# Fitting a minibinder to the helical face of a phosphate transport regulator

The binder covers a mostly helical surface of a phosphate transport regulator from unclassified Acidobacteriota. Leucines, a methionine and other nonpolar residues run along this face, with charged side chains beside them and a loop at one end. The binder has 65 residues and makes contact mainly through its first and third helices.

Target sequence: MADEIQKAAGLLEQLLAHEPPDLAFVDHIKDAEHRCDALTHDTIQRLHRTFVTPFDREDLYALATSLDDVMDAIDHAAALVRMYMLQRVRPGARELAHTVSAASDRLHAALDALAHKKPVHPHAVEINRLENEADRLYQEVVQTLFATETDPITILKWKDMYDVLEVITDRCEDAANVIEGVVVKHG

Starting binder: RSSSSSWEGARRMRRRLRMAFVRVLKAWYPDDDDEELMSAIAEAERSGGSRASWARLLEALRRRQ

Here is the predicted structure of the unmutated complex.
Amino acid sequence: MADEIQKAAGLLEQLLAHEPPDLAFVDHIKDAEHRCDALTHDTIQRLHRTFVTPFDREDLYALATSLDDVMDAIDHAAALVRMYMLQRVRPGARELAHTVSAASDRLHAALDALAHKKPVHPHAVEINRLENEADRLYQEVVQTLFATETDPITILKWKDMYDVLEVITDRCEDAANVIEGVVVKHG
Amino acid sequence: RSSSSSWEGARRMRRRLRMAFVRVLKAWYPDDDDEELMSAIAEAERSGGSRASWARLLEALRRRQ
């Protein structure tokens, strides 16, 4: 592309330096315009691929802040485990934690797919499914907690824990939606 | 899952997400004149996605040109 543009520019410079105008130069410029039009079309197609490829700073910042929200929720959950000394796993808690972990792993896979210019949509669909599963599990573990636990301090600790775990999958889904939005905008 | 395992797993996951985003930046953000952003990317790579490097990266992305 660059070589053909320089060639066309060189022909134009020769025409401008030529006194008087030569009809043969006019024909050569016309031919160069046709080649430049073809190269411009090819260049536009290449720029479309390249231009569609680069994300703008605002999109990258939005993605980064959505990931920061995911990481903040994960950090909060880890802090509660330490602070509340949650050692005994309640019924259903393991399943909820596994679903949350799976959503986080899938978000990582979505980012990796994006980095390698692979489809993101299958990962976003799975994250959405995992978020729905986590919401269902959350409702079950909260119901069981209030139905079977009598110590209010224990109820508070586990309710807080369940709340934060559910937030993680919500943030993963939000981030996946941001990724898909950016891909659609630039795809 | 022990609380210790959970805490270490959470830290590893956060670093993995940060580094995956750095790879997205490198793949989709073309070379440009933003030396602050390029420096933040390099620091994130050297540190394996540390919290400090992430904060620097976010600030570099936030800043207007």
């Amino acid at each position: 592309m660059a070589d053909e543009i320089q060639k066309a520019a060189g022909l134009l410079e020769q025409l401008l330096a030529h006194e008087p105008p030569d009809l043969a130069f006019v024909d050569h410029i016309k031919d160069a315009e046709h080649r430049c039009d073809a190269l411009t079309h090819d260049t536009i197609q290449r720029l479309h691929r390249t231009f569609v490829t680069p994300f703008d700073r605002e999109d990258l910042y939005a993605l980064a802040t959505s990931l920061d929200d995911v990481m903040d929720a994960i950090d909060h959950a880890a802090a509660l485990v330490r602070m509340y000394m949650l050692q005994r796993v309640r019924p259903g808690a393991r399943e909820l934690a596994h679903t949350v972990s799976a959503a986080s792993d899938r978000l990582h896979a979505a980012l990796d797919a994006l980095a390698h210019k692979k489809p993101v949509h299958p990962h976003a669909v799975e994250i959405n499914r995992l978020e729905n599963e986590a919401d269902r599990l959350y409702q079950e573990v909260v119901q069981t907690l209030f139905a079977t636990e009598t110590d209010p301090i224990t109820i508070l600790k586990w309710k807080d824990m369940y709340d934060v775990l559910e937030v993680i999958t919500d943030r993963c889904e939000d981030a996946a939606n941001v990724i898909e939005g950016v891909v659609v905008k630039h795809g | 899952r022990s609380s210790s395992s959970s805490w270490e797993g959470a830290r590893r996951m956060r670093r993995r997400l940060r580094m995956a985003f750095v790879r997205v930046l490198k793949a989709w953000y073309p070379d440009d004149d933003d030396e602050e952003l390029m420096s933040a990317i390099a620091e994130a790579e050297r540190s394996g996605g540390s919290r400090a490097s992430w904060a620097r990266l976010l600030e570099a992305l936030r800043r207007r040109q």

Every structure here is predicted, and every binding outcome is computed from those modelled interfaces rather than measured. Each step mutates the baseline, the best binder so far, and is compared with it.

## The third helix and the middle of the first

What follows from L to P at position 61? This leucine, in the binder's third helix, rests against target L60 and Y61. The mutation is predicted to be very harmful. No reliable bound arrangement emerges, probably because proline disrupts the helix and gives up leucine's reach.

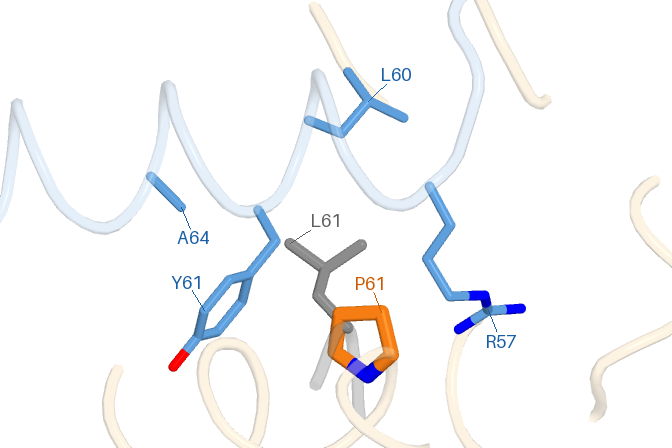
L to P at binder position 61, overlaid on the baseline near target R57, L60, Y61 and A64, with the old side chain gray, the new one orange and target residues blue. The close-ups each come from a single predicted structure, whose polar contacts are dashed; a bond that most other predictions lack is treated as absent in the text.

How does the binder fare with A to N at position 20 and R to E at position 23? The alanine touches target L111, and the arginine forms a salt bridge with target D112. The pair is predicted to be severely damaging, and the model cannot place the binder confidently. Asparagine may crowd a nonpolar contact and glutamate may repel D112, but their effects cannot be separated.

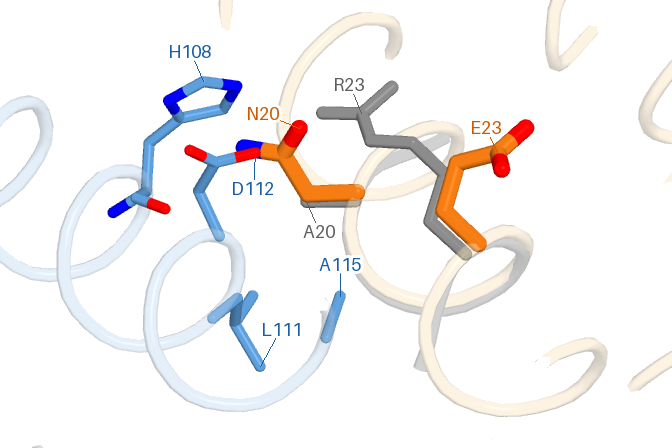
A to N at position 20 and R to E at position 23, overlaid on the baseline near target L111 and D112.

What about R to M at position 1 with L to Q at position 17? The arginine has no lasting contact, while the leucine nestles against target M71, L107 and H108. This variant is predicted to bind far more weakly, with no dependable pose. Burying a polar amide in place of leucine is the likelier cause, though it is not tested alone.

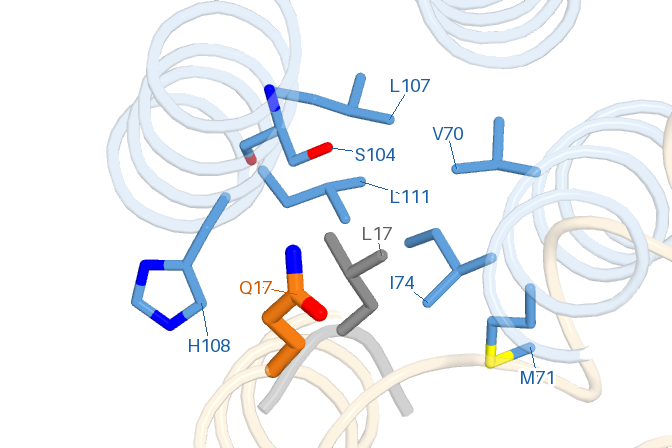
L to Q at position 17, overlaid on the baseline near target M71, L107 and H108.

What does R to I at position 14 do? The arginine lies against target M71, I74 and D75, forming a salt bridge with D75. The mutation is predicted to be helpful and enters the baseline. Isoleucine touches the same residues, although D75 loses its salt bridges to both this position and binder R51. A compact nonpolar side chain apparently suits M71 and I74 well enough to outweigh that loss.

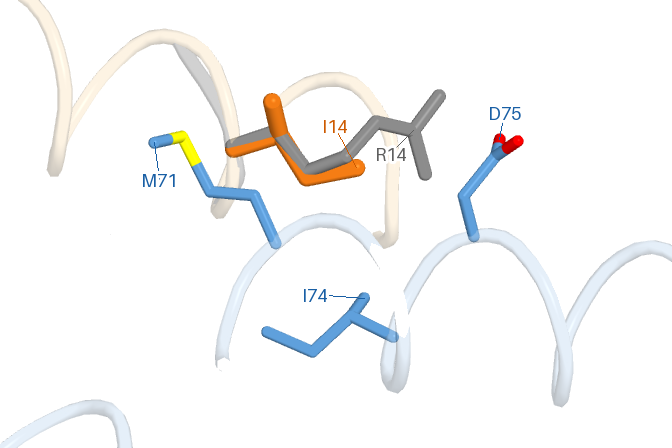
R to I at position 14, beside target M71, I74 and D75.

## Aromatic contacts and the first helix's flanks

Does anything change with W to Y at position 28 and Y to F at position 29? The tryptophan touches target F55, L114 and K117 and hydrogen-bonds to the L114 backbone. The tyrosine touches target R57 and L60 and hydrogen-bonds to R57. The pair is predicted to be harmless, without a gain, so the baseline stays. Binder Y28 keeps the old contacts and adds target P54, while binder F29 keeps its packing but loses the hydrogen bond, which seems dispensable here.

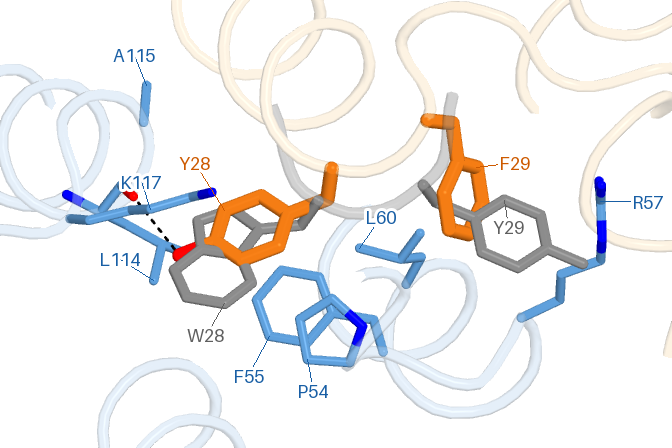
W to Y at position 28 and Y to F at position 29, near target F55, R57, L60 and L114.

How is F to W at position 21 received? The phenylalanine sits against target L63, A64 and L67. Binding is predicted to be weaker. Tryptophan also reaches target L60, but the pose shifts and binder L58 leaves target D68. The larger ring may fit only by displacing the binder.

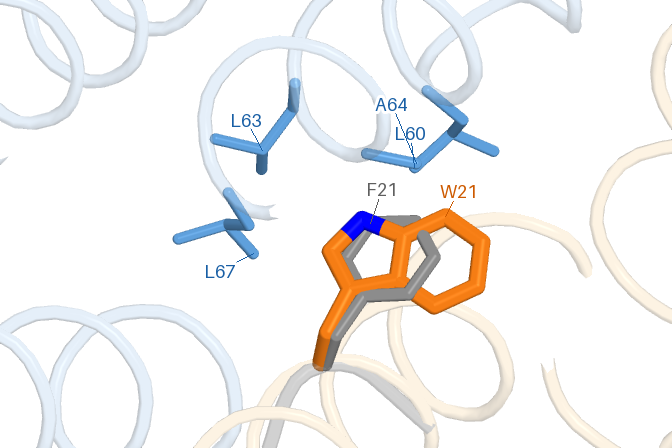
F to W at position 21, among target L60, L63, A64 and L67.

What comes of R to S at position 11 with M to H at position 13? The arginine has no consistent partner, and the methionine lies over target S104 and D105. The combination is predicted to be harmful. Histidine hydrogen-bonds to both residues and serine makes no steady contact, while binder R16 loses its hydrogen bond to target H108. The new bonds may not repay the cost of shedding water, or serine may weaken the helix.

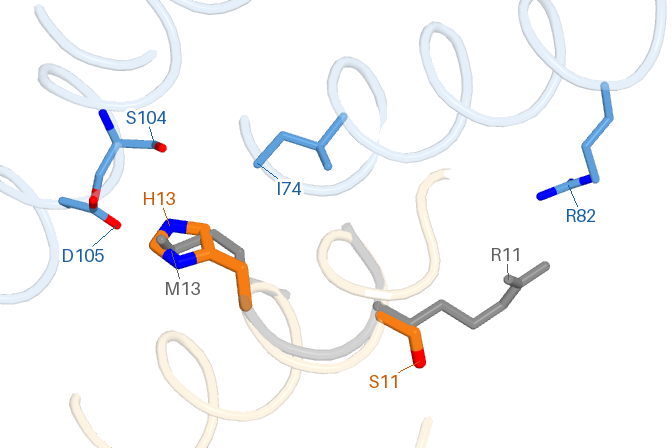
R to S at position 11 and M to H at position 13, with target I74, R82, S104 and D105.

What does W to Y at position 28 do alone? The tryptophan again touches target F55, L114 and K117 and bonds to the L114 backbone. The mutation is predicted to be tolerated, leaving the baseline unchanged. The pose shifts, but tyrosine preserves those contacts and adds target P54. Either ring evidently supplies both an aromatic surface and a hydrogen-bond donor.

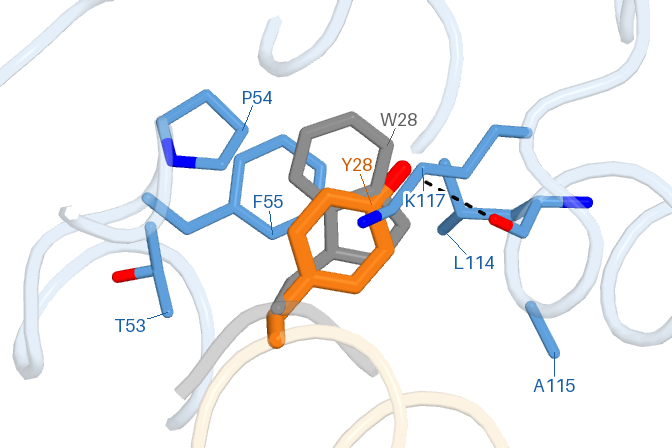
W to Y at position 28, near target P54, F55, L114 and K117.

## The charged edges

What is the effect of S to T at position 3? The serine only grazes target R94. The change is predicted to be harmless but no better, and is not kept. In a shifted pose, threonine meets target R82, a peripheral contact that seems to add little.

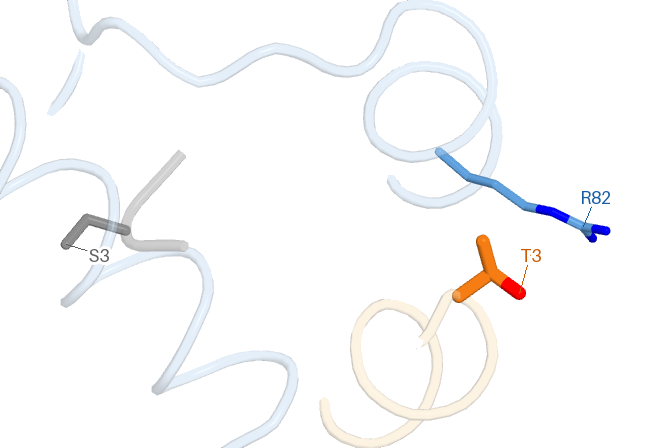
S to T at position 3 beside target R82, with the old binder overlaid on the new pose.

And R to M at position 16? The arginine forms a salt bridge with target D105, and both touches and hydrogen-bonds to target H108. Predicted binding is about the same, so arginine stays. Methionine retains only the packing against H108, suggesting that the polar bonds contribute little overall.

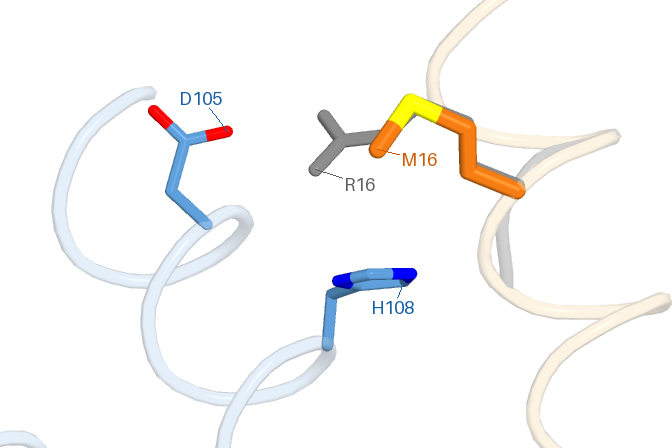
R to M at position 16, beside target D105 and H108.

Where do W to E at position 7 and M to Q at position 38 lead? The tryptophan, which began against target A78 and R82, touches target L165 and I168 in this baseline. The methionine, in the binder's second helix, has no regular contact. The pair is predicted to be advantageous, and both mutations are carried forward. Glutamate forms a salt bridge with R82, glutamine stays off the interface, and binder F21 gains target L60. The charge pair may help settle the helix, but neither mutation is isolated.

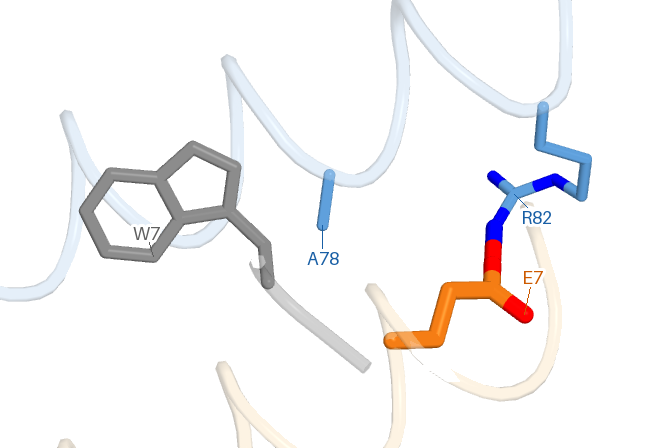
W to E at position 7 near target A78 and R82, with the old binder overlaid on the new pose.

## The central patch and the ends of the interface

What happens with I to R at position 14 and L to I at position 17? The isoleucine contacts target M71, I74 and D75, and the leucine contacts target M71, L107 and H108. The variant is predicted to bind more weakly. Arginine regains the D75 salt bridge but loses I74, while binder I17 keeps M71 and trades L107 and H108 for target L67. Undoing the earlier gain at position 14 probably costs something, so the share due to position 17 is unclear.

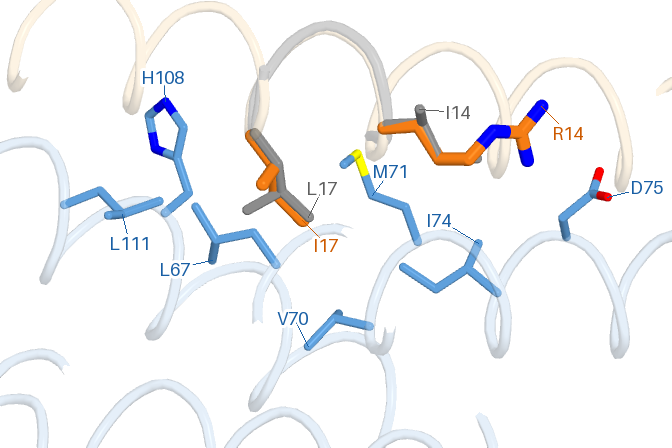
I to R at position 14 and L to I at position 17, near target L67, M71, I74, D75 and H108.

How does W to Y at position 28 fare alongside L to I at position 61? The tryptophan touches target F55, L114 and K117, with hydrogen bonds to the F55 and L114 backbones. The leucine touches target L60 and Y61, and its backbone bonds to target R57. This binder is predicted to bind more tightly and becomes the baseline. Tyrosine adds target V52 and isoleucine adds target A64, although the bonds from these positions to F55 and R57 disappear. Binder Y29 now bonds to the F55 backbone instead of R57. Tyrosine alone was neutral on an earlier baseline, so the gain may come from isoleucine's packing or from the combination.

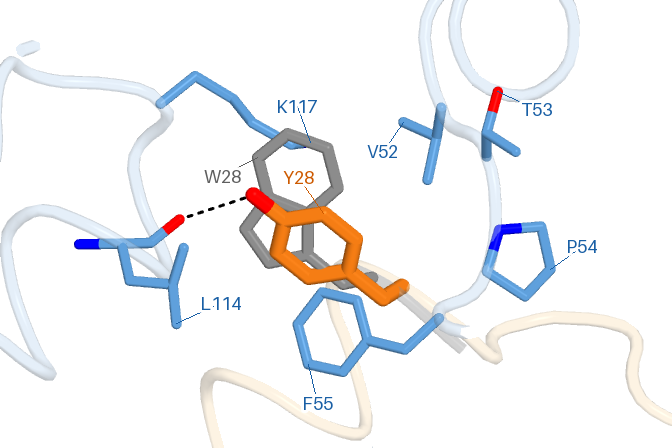
W to Y at position 28, near target V52, F55, L114 and K117.

What results from A to D at position 10 with L to R at position 17? The alanine brushes target I74 and A78, and the leucine lies against target M71, L107 and H108. The pair is predicted to be highly damaging, leaving no credible pose. Each mutation brings a charge to a largely nonpolar surface, and either could be responsible.

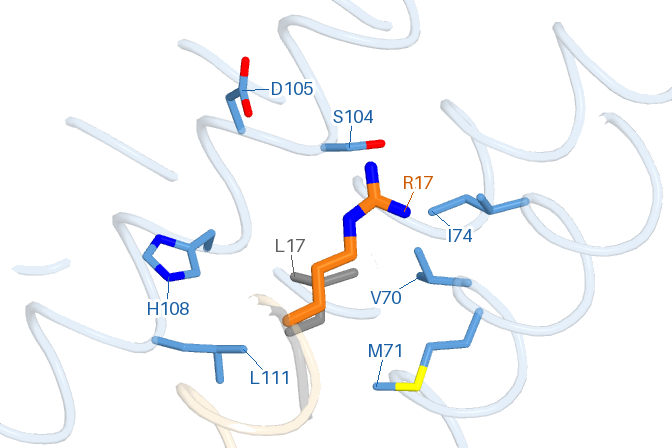
L to R at position 17, overlaid on the baseline near target M71, I74, H108 and L111.

What do S to L at position 3 and R to M at position 23 bring? The serine lightly contacts target V81 and R82, and the arginine forms a salt bridge with target D112. Together they are predicted to be tolerated, with no advantage, and neither is kept. Leucine settles against target V81, R82 and M85, while methionine loses the bridge and only skims target A115. Both changes may be minor, or they may cancel.

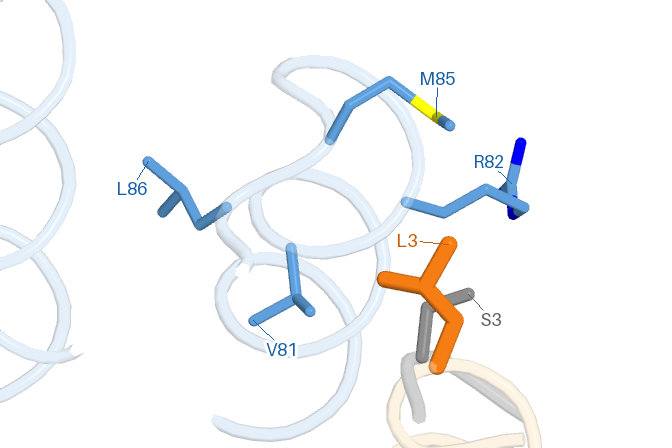
S to L at position 3, beside target V81, R82, M85 and L86.

## What this surface asks of a binder

The best design carries E7, I14, Y28, Q38 and I61. Its modelled interface is confident, and it is predicted to bind far more tightly than the starting binder.

Final binder: RSSSSSEEGARRMIRRLRMAFVRVLKAYYPDDDDEELQSAIAEAERSGGSRASWARLLEAIRRRQ

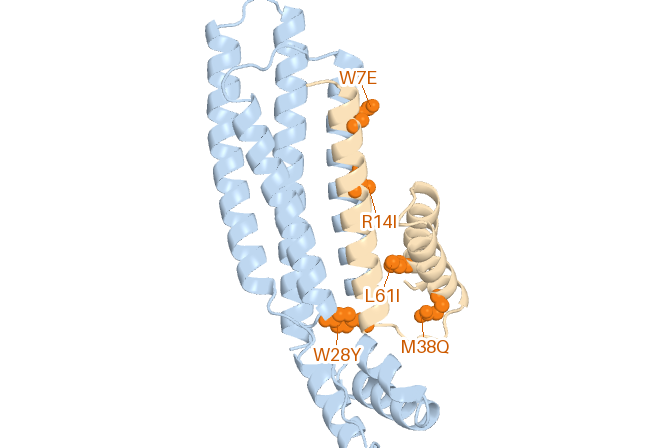
The final complex, with the target pale blue, the binder pale orange and side chains that differ from the start as orange spheres.

The predictions favor a nonpolar stripe along the binder's first helix. Isoleucine at 14 covers target M71 and I74, leucine at 17 meets target L107 and H108, and phenylalanine at 21 fills the patch around target L63 and L67. Every variant replacing binder L17 fares worse, though each carries a second mutation. Binder position 28 accepts either aromatic donor, tryptophan or tyrosine, for the target's L114 backbone, and position 61 suits leucine or isoleucine against target L60 and Y61.

At the edges, the predictions support glutamate at binder position 7 facing target R82, with credit shared by glutamine at 38. The salt bridge at binder position 16 appears optional, and position 3 is permissive.

They argue against proline at binder position 61 and tryptophan at 21. Less certainly, because these come from paired mutations, they disfavor polar or charged replacements at binder positions 10, 13, 17 and 20, and an acid facing target D112.